The binder covers a mostly helical patch on an ArsR family transcriptional regulator from Halobacteria. Here a leucine and a tyrosine lie among small polar and charged side chains, with a short stretch of strand nearby. The binder is a helical miniprotein of 63 residues that meets this surface with its third and fourth helices.

Target sequence: MDPTSSQRYRRHSREDPRHETFQDDDVIQRVLEPLDDPDCLEILDAIDEEPLSAREIAETCDLPLSTSYRKLELLVDAGIVAQGVRLSSSGSHTSEYERLVDDVKLSVTPDGFTLRISRRDVDRR

Starting binder sequence: SELIELYRQMARYLFPDYARGLPKPEIEEFEEEIAELSKEVAEDRGLDFETLFDEFLDFIANN

Structure prediction before any mutation:
Amino acid sequence: MDPTSSQRYRRHSREDPRHETFQDDDVIQRVLEPLDDPDCLEILDAIDEEPLSAREIAETCDLPLSTSYRKLELLVDAGIVAQGVRLSSSGSHTSEYERLVDDVKLSVTPDGFTLRISRRDVDRR
Amino acid sequence: SELIELYRQMARYLFPDYARGLPKPEIEEFEEEIAELSKEVAEDRGLDFETLFDEFLDFIANN
């Protein structure tokens, strides 16, 4: 939650997607790094409709499990993916990874780069 | 070597019963704990996470 969210009504109307705009080069680079990685793009595609565990992602994307944990860390650090908890009937817990972002738009202007991110709603189907 | 002793320390931390000679746990059930510990150790020691994770798993499988 950013420091200004309490000053703004988050849901003005219908199911409008949330948009955030960034001009900080470090933030932009952190987001663009995983998006320039074909494995990360495949991971995002694999979790587009439902969250998956790291093992499920590794199997779906044909990646070593260690690689999948590394790539997922990059995506989580970038705010593109969220790590949550999946409960099993046996009482064991495993992490599952959920896609948070619909669109990323990069604009190149005379003043530099601007990154616009469209985030999914928490209640999205 | 130093890496083998590191793997033994990691195994003692995660699986103290196995270190005492009790049956080896089902490693797949502790995959995330192994990943979390490997990440912390890799940061502390300046080691590569993917290499440490893979080699620790191989160490457990062979010991």
């Amino acid at each position: 939650m950013d420091p200004t969210s309490s000053q703004r009504y988050r849901r003005h109307s219908r199911e409008d997607p949330r948009h955030e705009t960034f001009q900080d080069d470090d933030v932009i680079q952190r987001v663009l790094e995983p998006l320039d990685d074909p494995d990360c793009l495949e991971i995002l595609d694999a979790i587009d409709e439902e969250p998956l565990s790291a093992r499920e992602i590794a199997e779906t994307c044909d990646l070593p499990l260690s690689t999948s944990y590394r790539k997922l860390e990059l995506l989580v650090d970038a705010g593109i993916v969220a790590q949550g908890v999946r409960l099993s009937s046996s009482g064991s817990h495993t992490s599952e990874y959920e896609r948070l972002v619909d669109d990323v738009k990069l604009s190149v202007t005379p003043d530099g780069f601007t990154l616009r991110i469209s985030r999914r709603d928490v209640d999205r189907r | 070597s130093e890496l083998i002793e590191l793997y033994r320390q990691m195994a003692r931390y995660l699986f103290p019963d196995y270190a005492r000679g009790l049956p080896k746990p089902e490693i797949e059930e502790f995959e995330e704990e192994i990943a979390e510990l490997s990440k912390e150790v890799a940061e502390d020691r300046g080691l590569d996470f993917e290499t440490l994770f893979d080699e620790f798993l191989d160490f457990i499988a062979n010991n």

Every structure and binding effect described here comes from computation, and none was measured in a laboratory. Each mutant is compared with its parent, the best design up to that point.

What happens with A35K/E50A? In the starting binder, A35 on helix 3 rests against target Y69, while E50 on helix 4 touches target S66, T67 and R70 and hydrogen-bonds to T67. The pair is predicted to weaken binding greatly, and the mutant has no reliable bound position. Lysine may crowd the tyrosine, and alanine cannot make the glutamate's hydrogen bond, but the two effects cannot be separated.

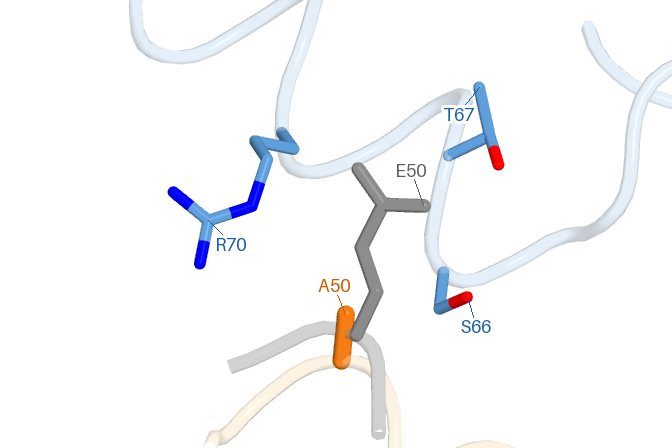
E50A beside target S66, T67 and R70, with the old side chain in gray, the new one in orange and target residues in blue. Only one of the repeated predictions is pictured each time, with dashes for its possible hydrogen bonds; the description keeps to bonds found in a majority of the models.

What does reversing a charge with E32K do? Binder E32, on helix 3, lies against target strand residues T94 and S95 and hydrogen-bonds to both the backbone and the side chain of S95. This mutation is predicted to weaken binding sharply. No dependable complex emerges, possibly because lysine cannot accept hydrogen bonds as a carboxylate does.

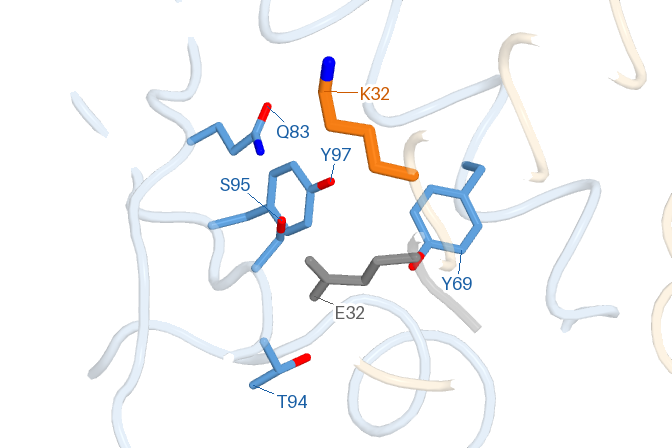
E32K with target Y69, Q83, T94, S95 and Y97.

How does A35L fare, placing a larger hydrophobic group where alanine meets target Y69? It is predicted to weaken binding, and the binder's placement becomes uncertain. Leucine often sits well on an aromatic ring, so the likely difficulty is a lack of room.

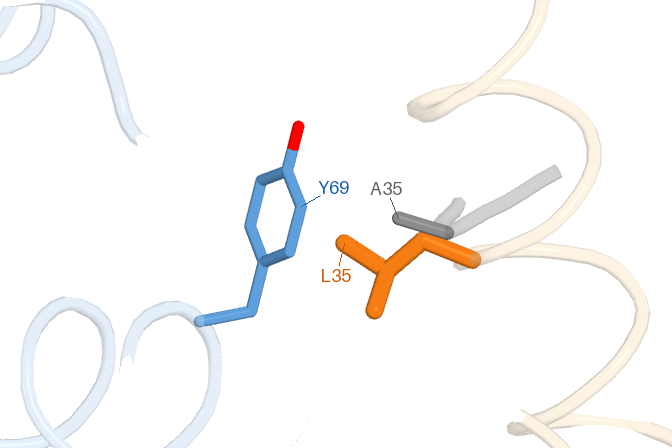
A35L next to target Y69.

What if two charged residues on helix 3 change together, in E31R/K39H? Binder E31 forms a salt bridge with target R55 and touches L65 and Y69, while binder K39 pairs with target E73. Binding is predicted to weaken a great deal, with no trustworthy arrangement of the chains. Arginine would face another positive charge, and histidine is short and mostly neutral, so either mutation could contribute.

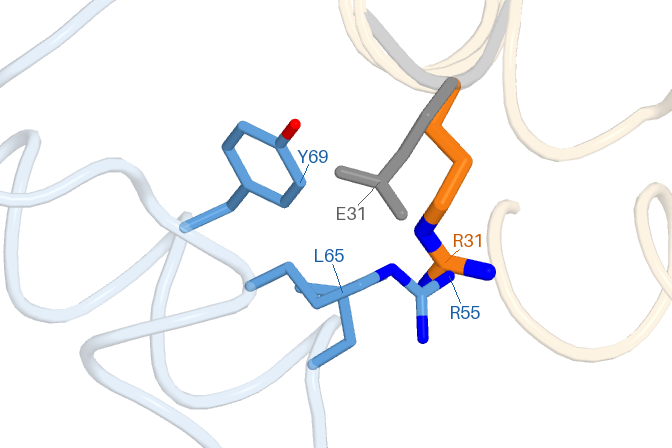
E31R overlaid on the parent's pose, with target R55, L65 and Y69.

What comes of E32R/A35S, which replaces the glutamate on target T94 and S95 and the alanine on target Y69? The combination is predicted to weaken binding, and its contacts cannot be assigned with confidence. Arginine, like lysine, may be a poor partner for the strand, although the added serine hydroxyl could also matter.

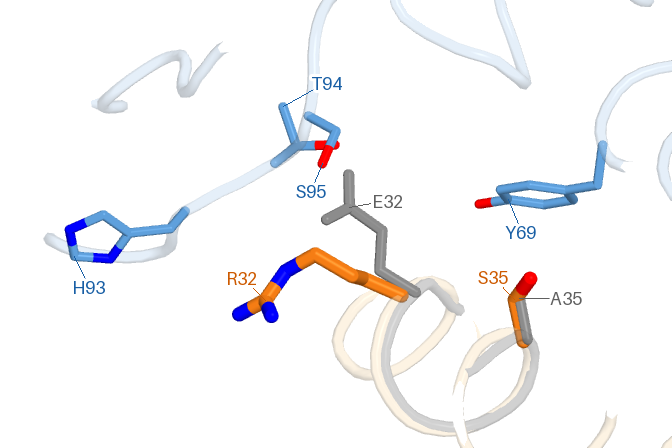
E32R/A35S overlaid on the parent's pose, with target Y69, H93, T94 and S95.

Does K39R make a difference where the binder's lysine forms a salt bridge with target E73? Predicted binding stays about the same, so the lysine is retained. Arginine touches the same glutamate and makes the same ion pair, apparently adding nothing useful.

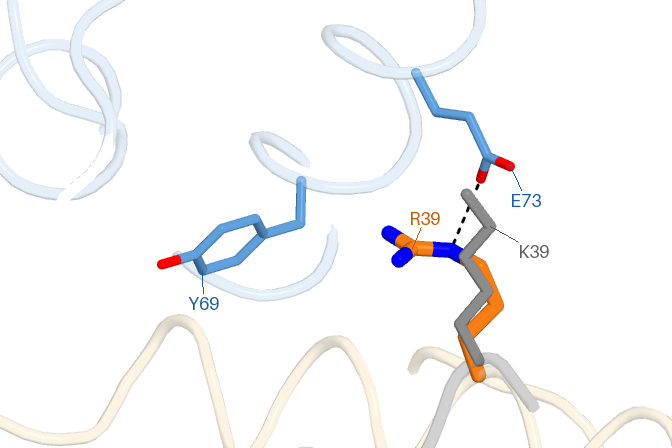
K39R with target Y69 and E73.

What is the effect of D54Q, at the helix 4 aspartate that hydrogen-bonds to target S66? It is predicted to weaken binding severely, leaving no well-defined complex. Glutamine can form hydrogen bonds too, which suggests that this site depends on the shorter reach of aspartate, its negative charge, or both.

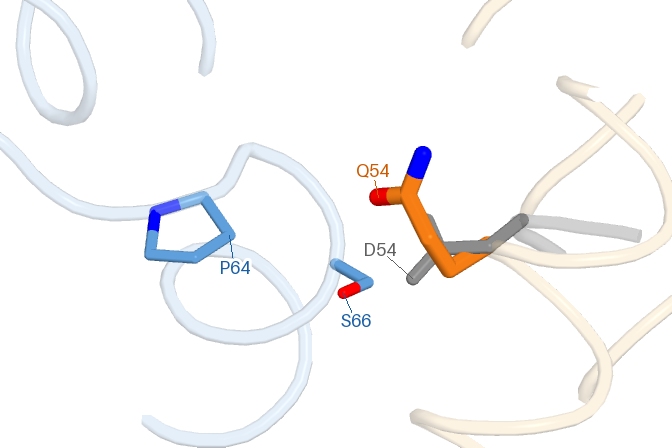
D54Q with target P64 and S66.

How does E32H play out at the glutamate that contacts target T94 and S95? It is predicted to leave binding essentially unchanged and is not carried forward. Histidine hydrogen-bonds to target Q83 and S95, perhaps making up for the contacts it gives up. Unlike lysine and arginine, it is usually uncharged and can accept a hydrogen bond.

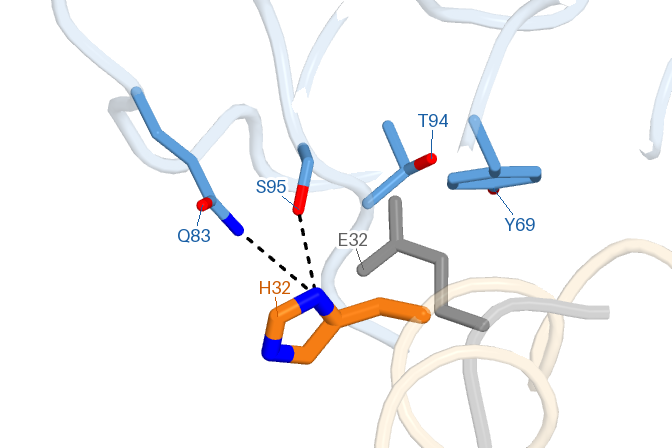
E32H with target Y69, Q83, T94 and S95.

What about K39L/F49Y? Binder K39 pairs with target E73, and F49 on helix 4 leans against target Y69 and R70. Together the mutations are predicted to weaken binding, and the mutant settles into no clear position. Leucine removes a complementary charge and tyrosine adds a hydroxyl to a packing site, but their separate shares are unknown.

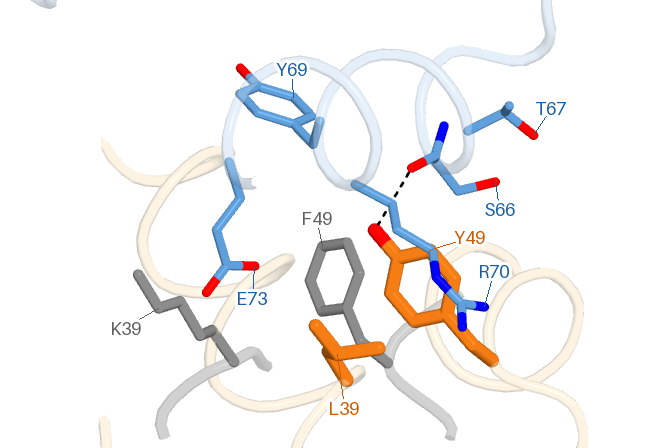
K39L/F49Y with target S66, T67, Y69, R70 and E73.

How does the binder respond to A35T/E50Q, changing the alanine on target Y69 and the glutamate beside target S66, T67 and R70? This mutant is predicted to weaken binding markedly, with no reliable contacts to examine. Branched threonine may fit poorly against the ring, or neutral glutamine may lose an attraction to the target's arginine.

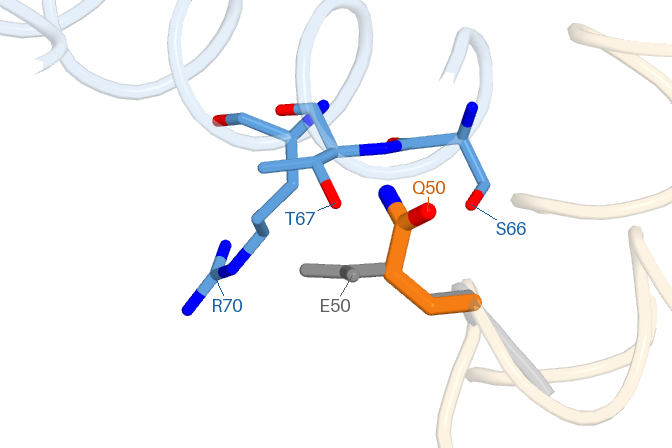
E50Q overlaid on the parent's pose, with target S66, T67 and R70.

What does E31K do on its own, at the glutamate that pairs with target R55 and touches L65 and Y69? It is predicted to weaken binding greatly, and the bound arrangement is left unresolved. Turning an attraction to target R55 into a repulsion is the likely cause, in keeping with E31R/K39H.

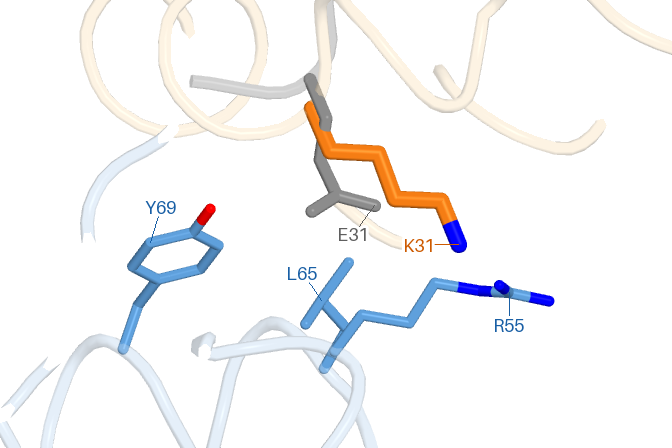
E31K with target R55, L65 and Y69.

What follows from adding one hydroxyl with F53Y? Binder F53, on helix 4, sits against target L65, S66 and Y69. The mutation is predicted to weaken binding steeply, and no convincing complex remains. The hydroxyl may clash, or it may be buried without a hydrogen-bond partner.

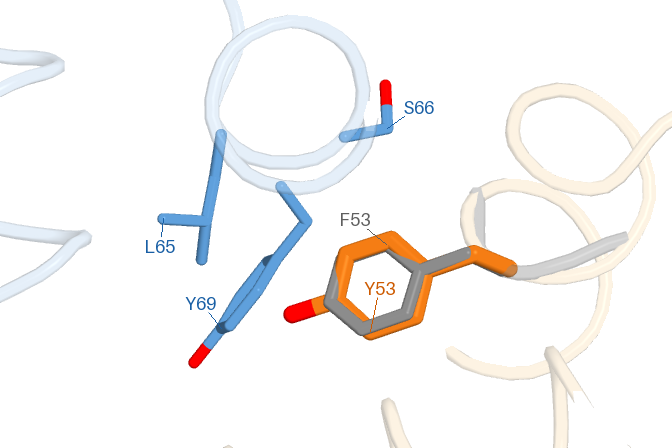
F53Y overlaid on the parent's pose, with target L65, S66 and Y69.

What does L3M/E43K do, given that neither L3 on helix 1 nor E43 on helix 3 is in regular contact with the target? The pair is predicted to strengthen binding, and this mutant becomes the parent. Neither new residue makes a lasting target contact, and the salt bridge between binder K39 and target E73 is lost. The contacts do not explain the gain, and neither mutation can be credited alone.

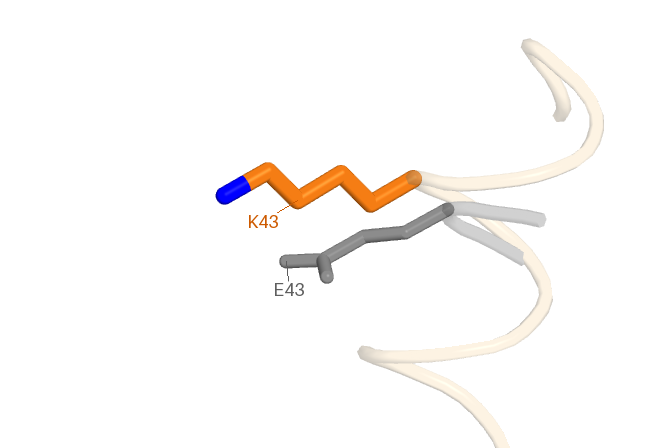
E43K, with no target residue near enough to be drawn.

How does the larger ring of F49W fare? In the new parent, F49 touches target S66, Y69 and R70. Tryptophan is predicted to weaken binding substantially, and the binder can no longer be placed with confidence. Its double ring is probably too bulky for this space.

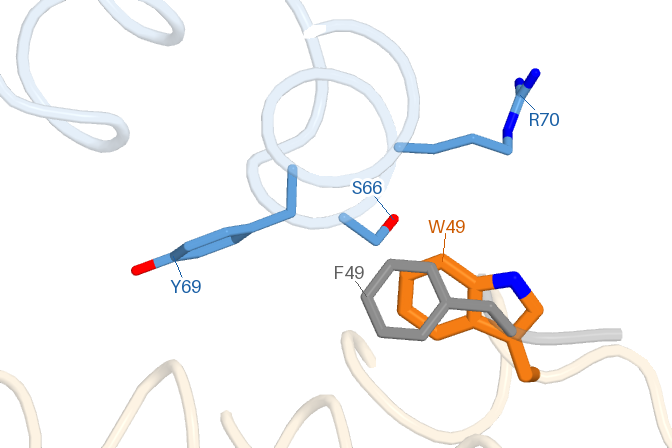
F49W with target S66, Y69 and R70.

What happens when E31F/R45V puts two hydrophobic residues on helix 3? Binder E31 pairs with target R55 and touches L65, whereas binder R45 has no consistent target contact. Binding is predicted to weaken sharply, without a dependable bound structure. Loss of the salt bridge would fit the other mutants at position 31, though valine may also unsettle the helix.

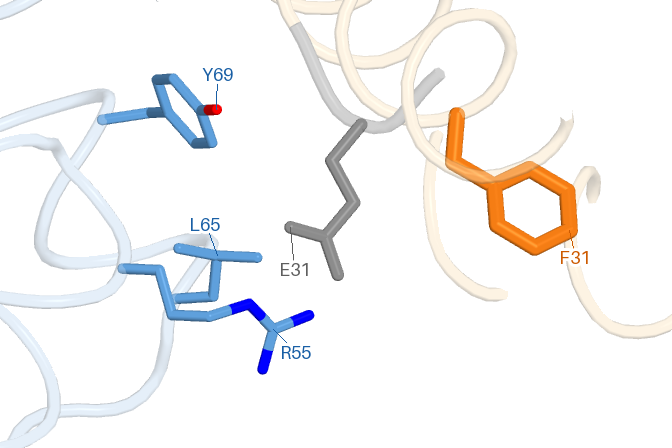
E31F overlaid on the parent's pose, with target R55, L65 and Y69.

What if E32D shortens the acid that lies on target T94 and hydrogen-bonds to S95? This is predicted to strengthen binding greatly, and it joins L3M/E43K in the parent. Aspartate keeps the bond to the backbone of target S95 but gives up the other strand contacts. It also hydrogen-bonds to target Y69 through both its side chain and its backbone, and the backbone of binder E31 gains a bond to the same tyrosine. The shorter side chain may let helix 3 settle more closely against the target.

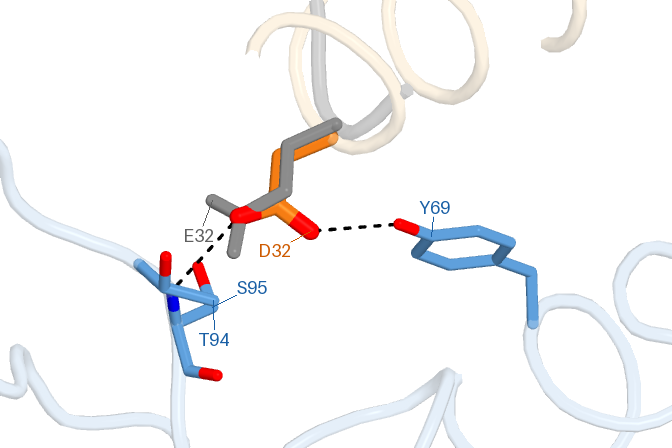
E32D with target Y69, T94 and S95.

Does E33Q matter, removing the charge from a neighboring helix 3 residue that makes no persistent target contact? Little change in binding is predicted, and the parent keeps its glutamate. Glutamine does not engage the target either, which probably explains the indifference.

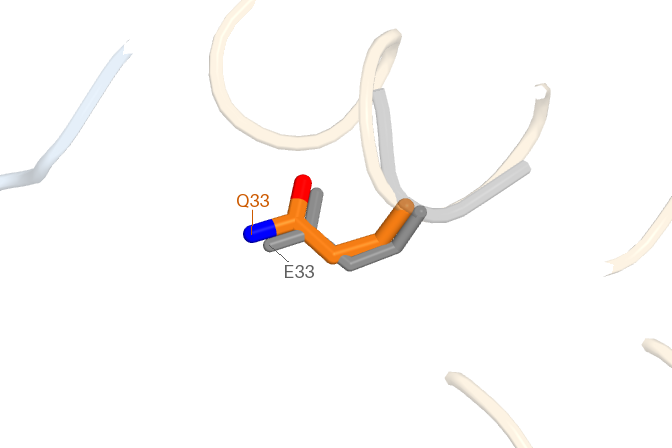
E33Q, with no target residue close enough to show.

What does F53L do, swapping the ring on target L65, S66 and Y69 for an aliphatic side chain? It is predicted to weaken binding. Of those three residues, leucine reaches only S66, and binder F49 loses its own contact with that serine. Binder D32 gains a hydrogen bond to target S95, and binder K39 trades its packing on target E73 for a salt bridge. These polar gains seem insufficient to replace the broad contact of the ring.

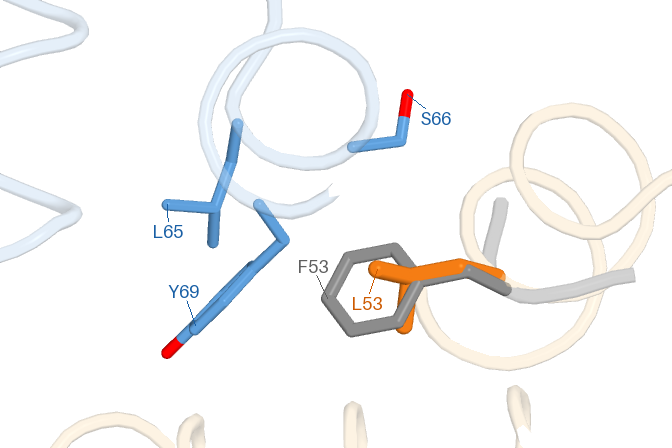
F53L with target L65, S66 and Y69.

What results from changing both phenylalanines with F49L/F53Y? Binder F49 lies on target S66, Y69 and R70, and binder F53 on target L65, S66 and Y69. The pair is predicted to weaken binding severely, with no credible placement on the target. F53Y alone had a similar effect in an earlier parent, so this says little about leucine at position 49.

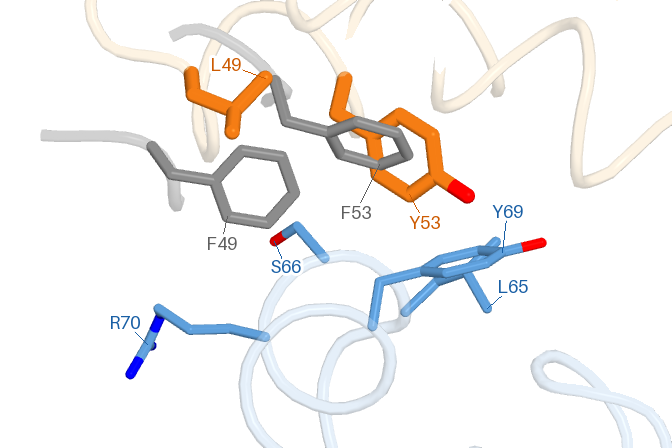
F49L/F53Y with target L65, S66, Y69 and R70.

The best design overall carries L3M/E32D/E43K. Together these mutations are predicted to strengthen binding greatly over the starting design, and the interface is modelled with confidence.

Final binder sequence: SEMIELYRQMARYLFPDYARGLPKPEIEEFEDEIAELSKEVAKDRGLDFETLFDEFLDFIANN

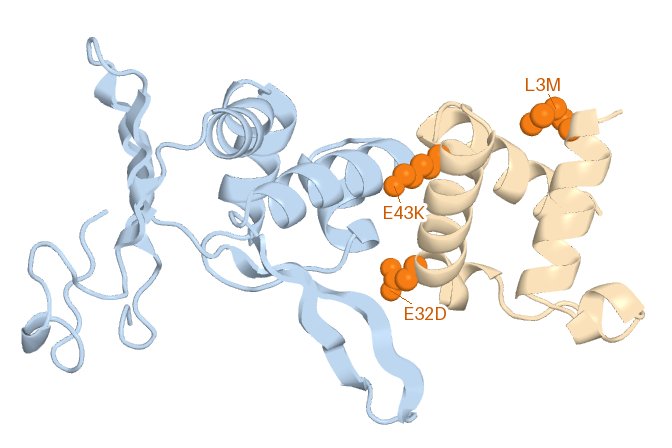
The final complex, with the target in pale blue, the binder in pale orange and side chains that differ from the start as orange spheres.

What, then, does this target want from a binder? The predictions favor closely fitted packing around target L65 and Y69, bordered by acidic side chains. On helix 3, that means glutamate at 31 to pair with target R55, aspartate at 32 to link target Y69 and the S95 backbone, and a small alanine at 35. Lysine and arginine serve about equally at 39, whose salt bridge with target E73 appears dispensable. On helix 4, the predictions favor phenylalanine at 49 and 53 and aspartate at 54 for target S66. Glutamate at 50 hydrogen-bonds to target T67 and forms a salt bridge with R70 in the final design, though it is never changed alone. Away from the interface, binder M3 and K43 are supported only as a pair.

The changes to avoid, on these predictions, are a positive charge at 31 or 32, extra bulk at 35 or 49, a hydroxyl or the loss of the ring at 53, and a longer, neutral side chain at 54.